The target is Gin, the inhibitor of sigma-G from Bacillales, with the sequence: MVFCPFCEQGVVCKAKVKRLNKVIFICDECDTVWRTPEINDKVDCEPFDIYMEKYGIRGLWSELEDINRNW

The starting nanobody, numbered sequentially along its chain, is: QVQLQESGGGLVQAGGSLRLSCTTSGLTGSYFYISWFRQAPGEEREFVGAINWNGAFIDYADSVKGRFTISRDNAKNTFYLQMNSLKTEDTAVYYCAALVYSIRNPEYGPRYWGQGTQVTVSS

Backbone model:
Amino acid sequence: MVFCPFCEQGVVCKAKVKRLNKVIFICDECDTVWRTPEINDKVDCEPFDIYMEKYGIRGLWSELEDINRNW
Amino acid sequence: QVQLQESGGGLVQAGGSLRLSCTTSGLTGSYFYISWFRQAPGEEREFVGAINWNGAFIDYADSVKGRFTISRDNAKNTFYLQMNSLKTEDTAVYYCAALVYSIRNPEYGPRYWGQGTQVTVSS
């Protein structure tokens, strides 16, 4: 398990955005997204809403599949 | 107060090229994306491409990859959409949008839109 370095409450999950066929890493408490598996506070990350809405998609967890906490 | 204005639309023959501009203000010191979207009559708004604040991230819709290029004027507040090998299917109103955010405060995420610019590709 990888714990979120920002909120210190959540687990960072590996998931796929269904409509984009893109893999992301997302905290299950604060919804912070990393585009790569390097999970730290020094790597570029963004809110899930921002990640999704740059593509015109609402930032809803229902858009994710293959959610894995043990990646 | 973020503001965006598109320009450069027009009528062009299939196979031709156009360059759209998105002039921005109010983005200094922010994390953001500039995204291009398009909407044809009777259709939903469609993603075209996006670029982030420092240009390190650029992505495109599959339908335009290899034909469209997003770039930024380094000295300026202007983003470009270079559209080559245009097809009649590319006919739409094109919008630029800004998504402003903070890494530590996800409540910063307002979307700002330009008014749109018409691109018409004739056969």

Every structure and binding effect here is a model's prediction, plausible perhaps, but never measured.

Q: The first candidate is Y33L/Y101F/I103L. In CDR1, Y33 hydrogen-bonds to the target's R35, E46 and K54 and packs against E46, I50 and K54. In CDR3, Y101 lies against target E46, P47 and I50, and I103 against F6. Would you keep this variant or drop it?

A: Drop it; predicted binding suffers badly, and no reliable pose emerges. Losing both tyrosine hydroxyls may matter, but the mutations cannot be judged separately. The starting design remains the parent, the best so far.

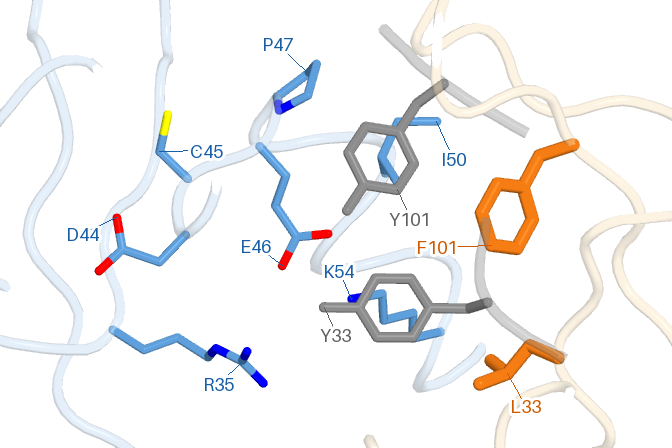
Y33L and Y101F are shown near target R35, E46, P47, I50 and K54, with old side chains gray, new ones orange and target residues blue. Only one of the repeated predictions is pictured each time, with dashes for its possible hydrogen bonds; the discussion ignores those that don't recur across predictions.

Q: Y108, in CDR3, has no consistent contact with the target. How does Y108D affect the computed favourability of binding?

A: It goes down sharply, and the model cannot place the nanobody with confidence. The contacts do not explain this; perhaps the ring supports the loop's shape.

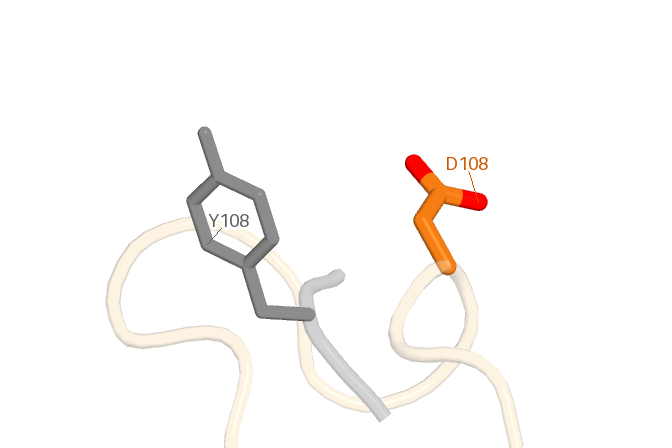
Y108D is overlaid on the parent's pose, with no target residue near enough to draw.

Q: Y33L now comes alone, replacing the tyrosine that meets target R35, E46, I50 and K54. Gain, loss or no change?

A: A large predicted loss, with no dependable pose. Leucine is hydrophobic but shorter, and its side chain cannot hydrogen-bond, so it probably serves this charged patch poorly. This mutation would suffice to account for the first candidate's result.

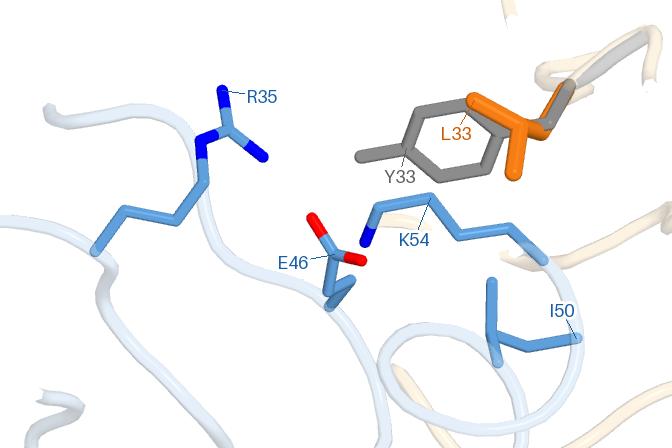
Y33L is overlaid on the parent's pose beside target R35, E46, I50 and K54.

Q: In CDR2, W53 only grazes target D44. In CDR3, Y101 covers target E46, P47 and I50, while Y108 has no stable partner. Can you tell me whether predicted binding gets worse or better with W53K/Y101W/Y108R?

A: Much worse, most likely, and the pose is uncertain. A bulkier ring at 101 and two new positive charges arrive together, so none can be singled out.

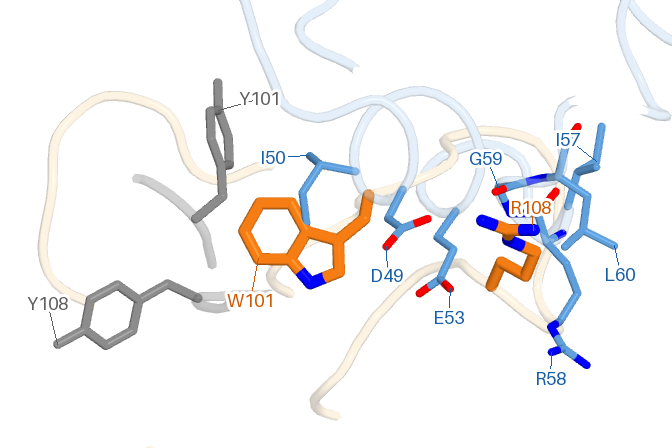
Y101W and Y108R are overlaid on the parent's pose near target D49, I50, E53 and residues 57 to 60.

Q: The nanobody's S35, in CDR1, hydrogen-bonds to the backbone of target K54. In CDR3, G109 makes no regular contact, and R111 packs on target E53 and forms a salt bridge with it. Is S35Y/G109I/R111L expected to keep, gain or lose binding?

A: It is likely to lose a great deal, and no convincing complex forms. Crowding at 35, a stiffer loop at 109 or the missing charge pair could each contribute.

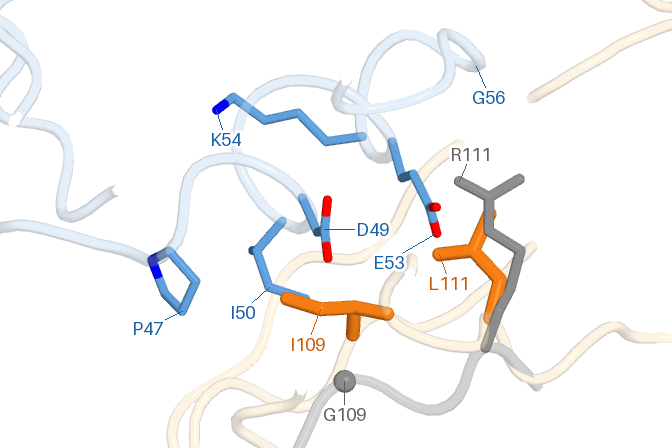
R111L and G109I are overlaid on the parent's pose near target P47, D49, I50, E53 and K54.

Q: Y33 hydrogen-bonds to target R35, E46 and K54, CDR2's F57 rests on R35 and K54, and R111 pairs with target E53. Would you keep Y33F/F57R/R111K?

A: Drop it; modelled binding falls steeply, leaving no trustworthy pose. Phenylalanine lacks the hydroxyl, and arginine at 57 would face positive target residues. Either could hurt, but neither is tested alone.

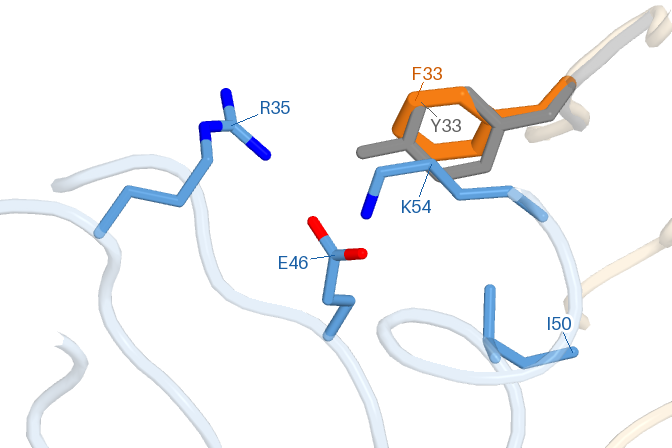
Y33F is overlaid on the parent's pose among target R35, E46, I50 and K54.

Q: S35 bonds to the backbone of target K54, I103 touches target F6, and Y108 has no lasting contact. What does S35R/I103F/Y108F do to the predicted favourability of binding?

A: It drops a long way, with no settled pose. A long, positive arginine beside the target's lysine is a plausible cause, though both new phenylalanines remain suspects.

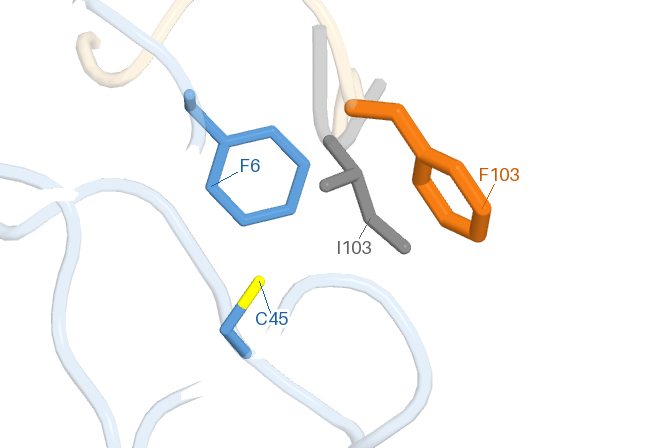
I103F is overlaid on the parent's pose next to target F6 and C45.

Q: N52, in CDR2, just brushes target D44. Gain, loss or no change from N52R?

A: A heavy computed loss, without a reliable pose. Arginine might seem to suit the acidic D44 and E46, but the target's R35 is also nearby. Repulsion or crowding is possible; so faint an original contact settles little.

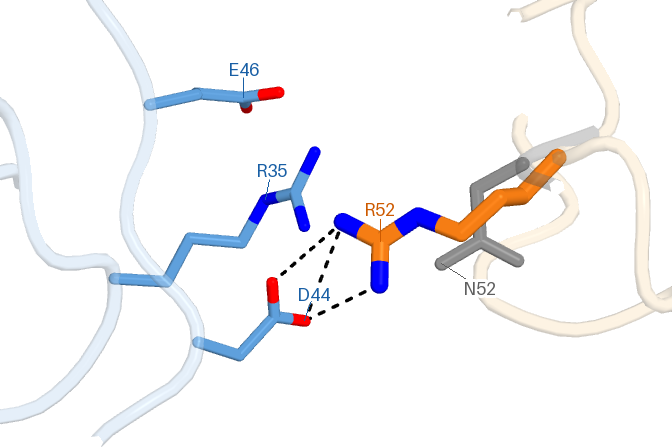
N52R is shown near target R35, D44 and E46.

Q: S35Y on its own replaces the serine that bonds to the backbone of target K54. Does predicted binding get worse or better?

A: Far worse, and the model finds no clear placement. There is probably room for only a small side chain this close to the target's helix, which would also fit the result with arginine there.

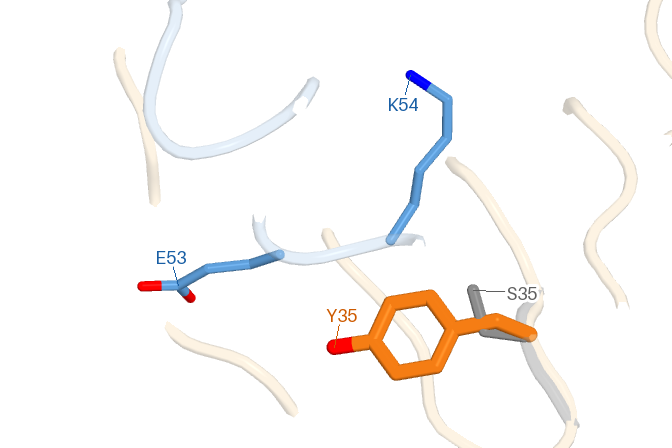
S35Y is overlaid on the parent's pose beside target E53 and K54.

Q: Y33S puts a small hydroxyl-bearing residue in place of the tyrosine contacting target R35, E46, I50 and K54. Should we expect it to keep, gain or lose binding?

A: Expect a large loss, with no credible pose. Serine presumably cannot reach the same partners or fill the space. Together with leucine's result, this suggests that the site needs both a broad packing surface and a polar tip.

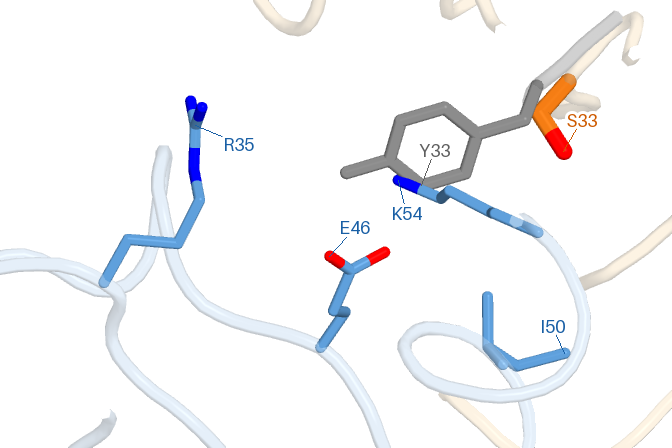
Y33S is shown with target R35, E46, I50 and K54.

Q: Y33D/F57D/R111Y changes the tyrosine bonded to target R35, E46 and K54, the phenylalanine lying on R35 and K54, and the arginine paired with E53. Keep it or drop it?

A: Drop it; predicted binding is far poorer and the pose unresolved. Aspartates could in principle attract the target's R35 and K54, but they sacrifice aromatic packing, and one would sit near the acidic E46. The individual effects are unknown.

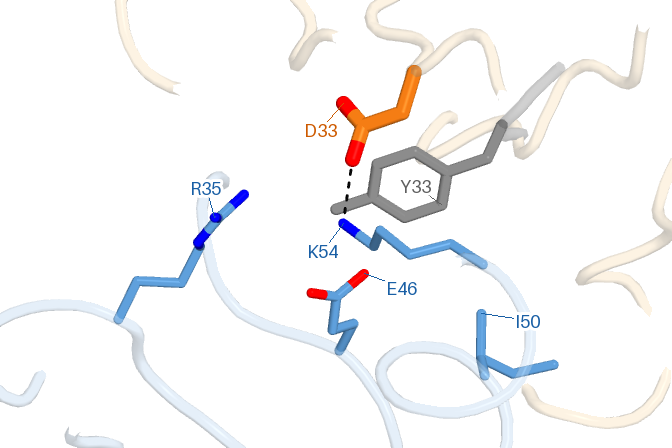
Y33D is shown among target R35, E46, I50 and K54.

Q: G109, in CDR3, has no persistent target contact. How is the computed favourability of binding affected by G109D?

A: It goes up, and this candidate becomes the parent. D109 forms no persistent contact either, so the contacts offer no explanation. Replacing a flexible glycine may bias the loop toward a useful shape.

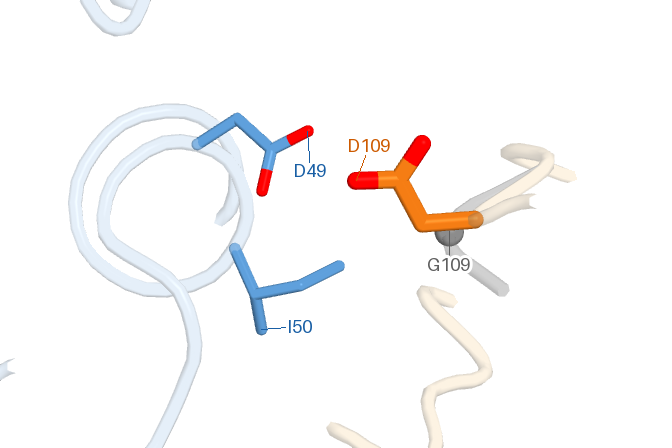
G109D is shown near target D49 and I50.

Q: In this parent's CDR3, I103 packs against target F6, while P106 and E107 have no regular partners. Gain, loss or no change from I103P/P106S/E107R?

A: A large predicted loss, with no secure pose, so the G109D parent stays. Removing one proline and adding another could reshape the loop, and a charge is reversed too.

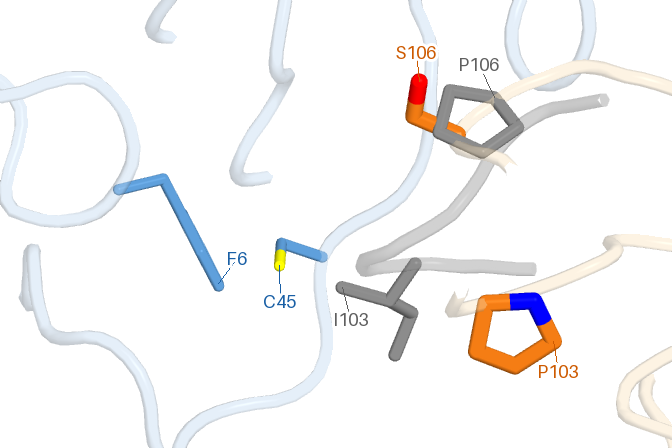
P106S and I103P are overlaid on the parent's pose near target F6 and C45.

Q: I103P/E107R/R111T again changes the isoleucine on target F6 and the unengaged glutamate, this time along with the arginine that pairs with target E53. Is predicted binding worse or better?

A: Better, most likely, and all three mutations join G109D in the parent. P103 only skims target C45, R107 has no stable contact, and T111 hardly reaches E53. These sparser contacts do not explain the gain, and no single mutation can take credit. The salt bridge is evidently dispensable here. The previous candidate may have suffered from serine at 106, or from retaining R111 in the altered loop.

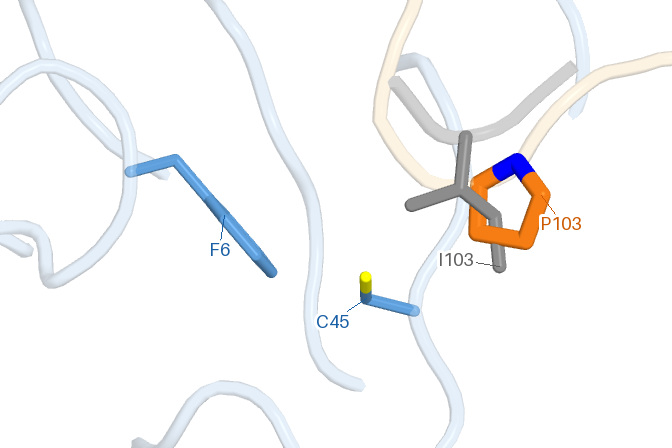
I103P is shown beside target F6 and C45.

Q: In the current parent, CDR3's P106 rests against target P47. Is P106L expected to keep, gain or lose binding?

A: It is likely to gain, and is carried forward. L106 packs on target C30 and T32, Y108 now meets P47, and T111 hydrogen-bonds to E53. In exchange, Y33 loses its hydrogen bond to target K54, D59 its packing on Y55, and R104 its packing on F6. Leucine probably reaches a small nonpolar surface while letting the loop resettle.

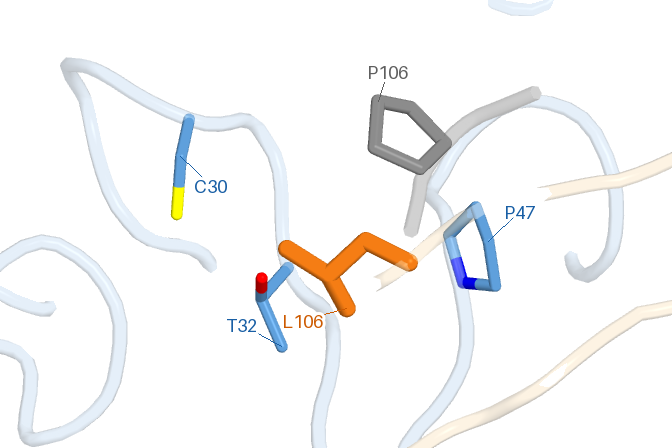
P106L is shown with target C30, T32 and P47.

Q: Y101, in CDR3, spans target E46, P47 and I50. Would you keep Y101V or drop it?

A: Drop it; predicted binding suffers greatly. V101 retains only target I50, while S35 stops packing on K54 and L106 leaves T32. Valine seems too short to cover the patch, and the effect appears to spread along the interface.

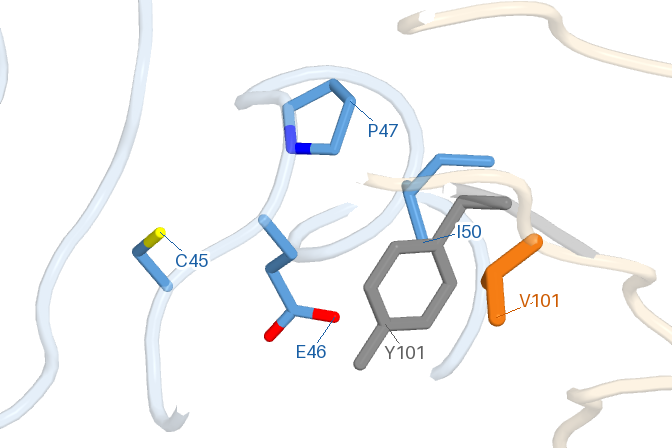
Y101V is shown near target C45, E46, P47 and I50.

Q: In CDR2, D59 forms a salt bridge with target K22 and a hydrogen bond with Y55. Y101 packs on target E46, P47 and I50, and L106 on C30 and T32. How does D59I/Y101I/L106N affect the modelled favourability of binding?

A: It falls markedly, and no firm pose remains. A charge pair, an aromatic ring and a hydrophobic side chain all disappear together, so the blame cannot be divided.

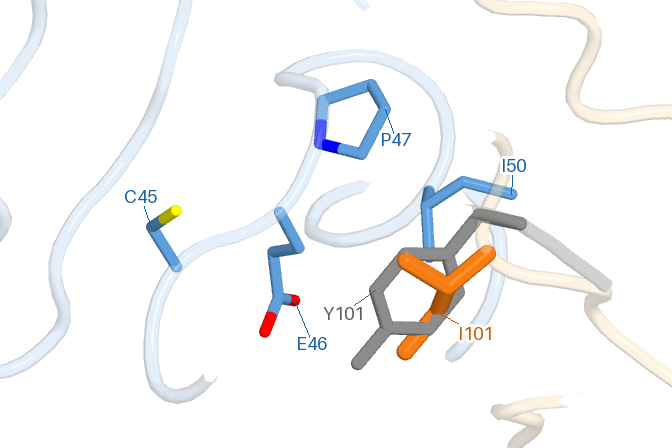
Y101I is overlaid on the parent's pose near target C45, E46, P47 and I50.

The best design carries I103P/P106L/E107R/G109D/R111T, all in CDR3. It is predicted to bind far better than the start, with a confidently modelled interface. Its sequence is: QVQLQESGGGLVQAGGSLRLSCTTSGLTGSYFYISWFRQAPGEEREFVGAINWNGAFIDYADSVKGRFTISRDNAKNTFYLQMNSLKTEDTAVYYCAALVYSPRNLRYDPTYWGQGTQVTVSS

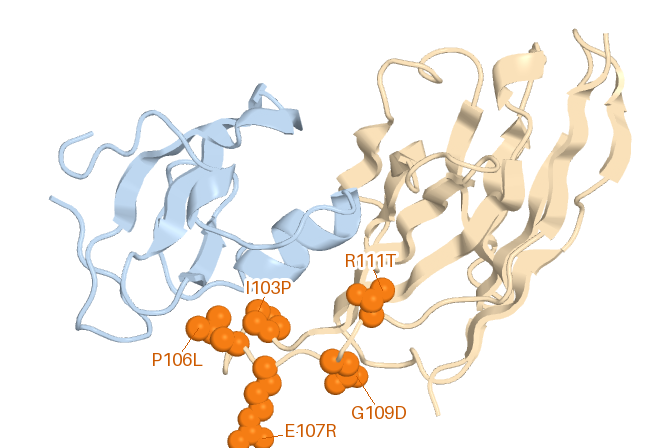
The final complex shows the target in pale blue, the nanobody in pale orange and the mutated side chains as orange spheres.

The predictions favor a binder that covers the target's helical stretch from D49 to Y55, and the adjoining E46 and P47, with large side chains. They favor tyrosine at binder position 33, packing on target I50 and K54 while bonding to R35 and E46, and tyrosine at 101, spanning E46, P47 and I50. Y108 is worth keeping too: it ends up against target P47, D49 and I50, with a hydrogen bond to D49. Position 35 appears to need a small polar residue for the backbone of target K54.

Around this core, the binder's F37, F47, F57 and L99 supply nonpolar packing, chiefly on target K54 and Y55, and D59 pairs with target K22, though none is tested alone. The predictions also favor leucine at 106 against target C30 and T32, and aspartate at 109 for reasons that are unclear. Threonine at 111 can serve target E53 without a salt bridge. They disfavor shrinking Y33 or Y101, adding bulk at 35, and placing arginine at 52 or aspartate at 108.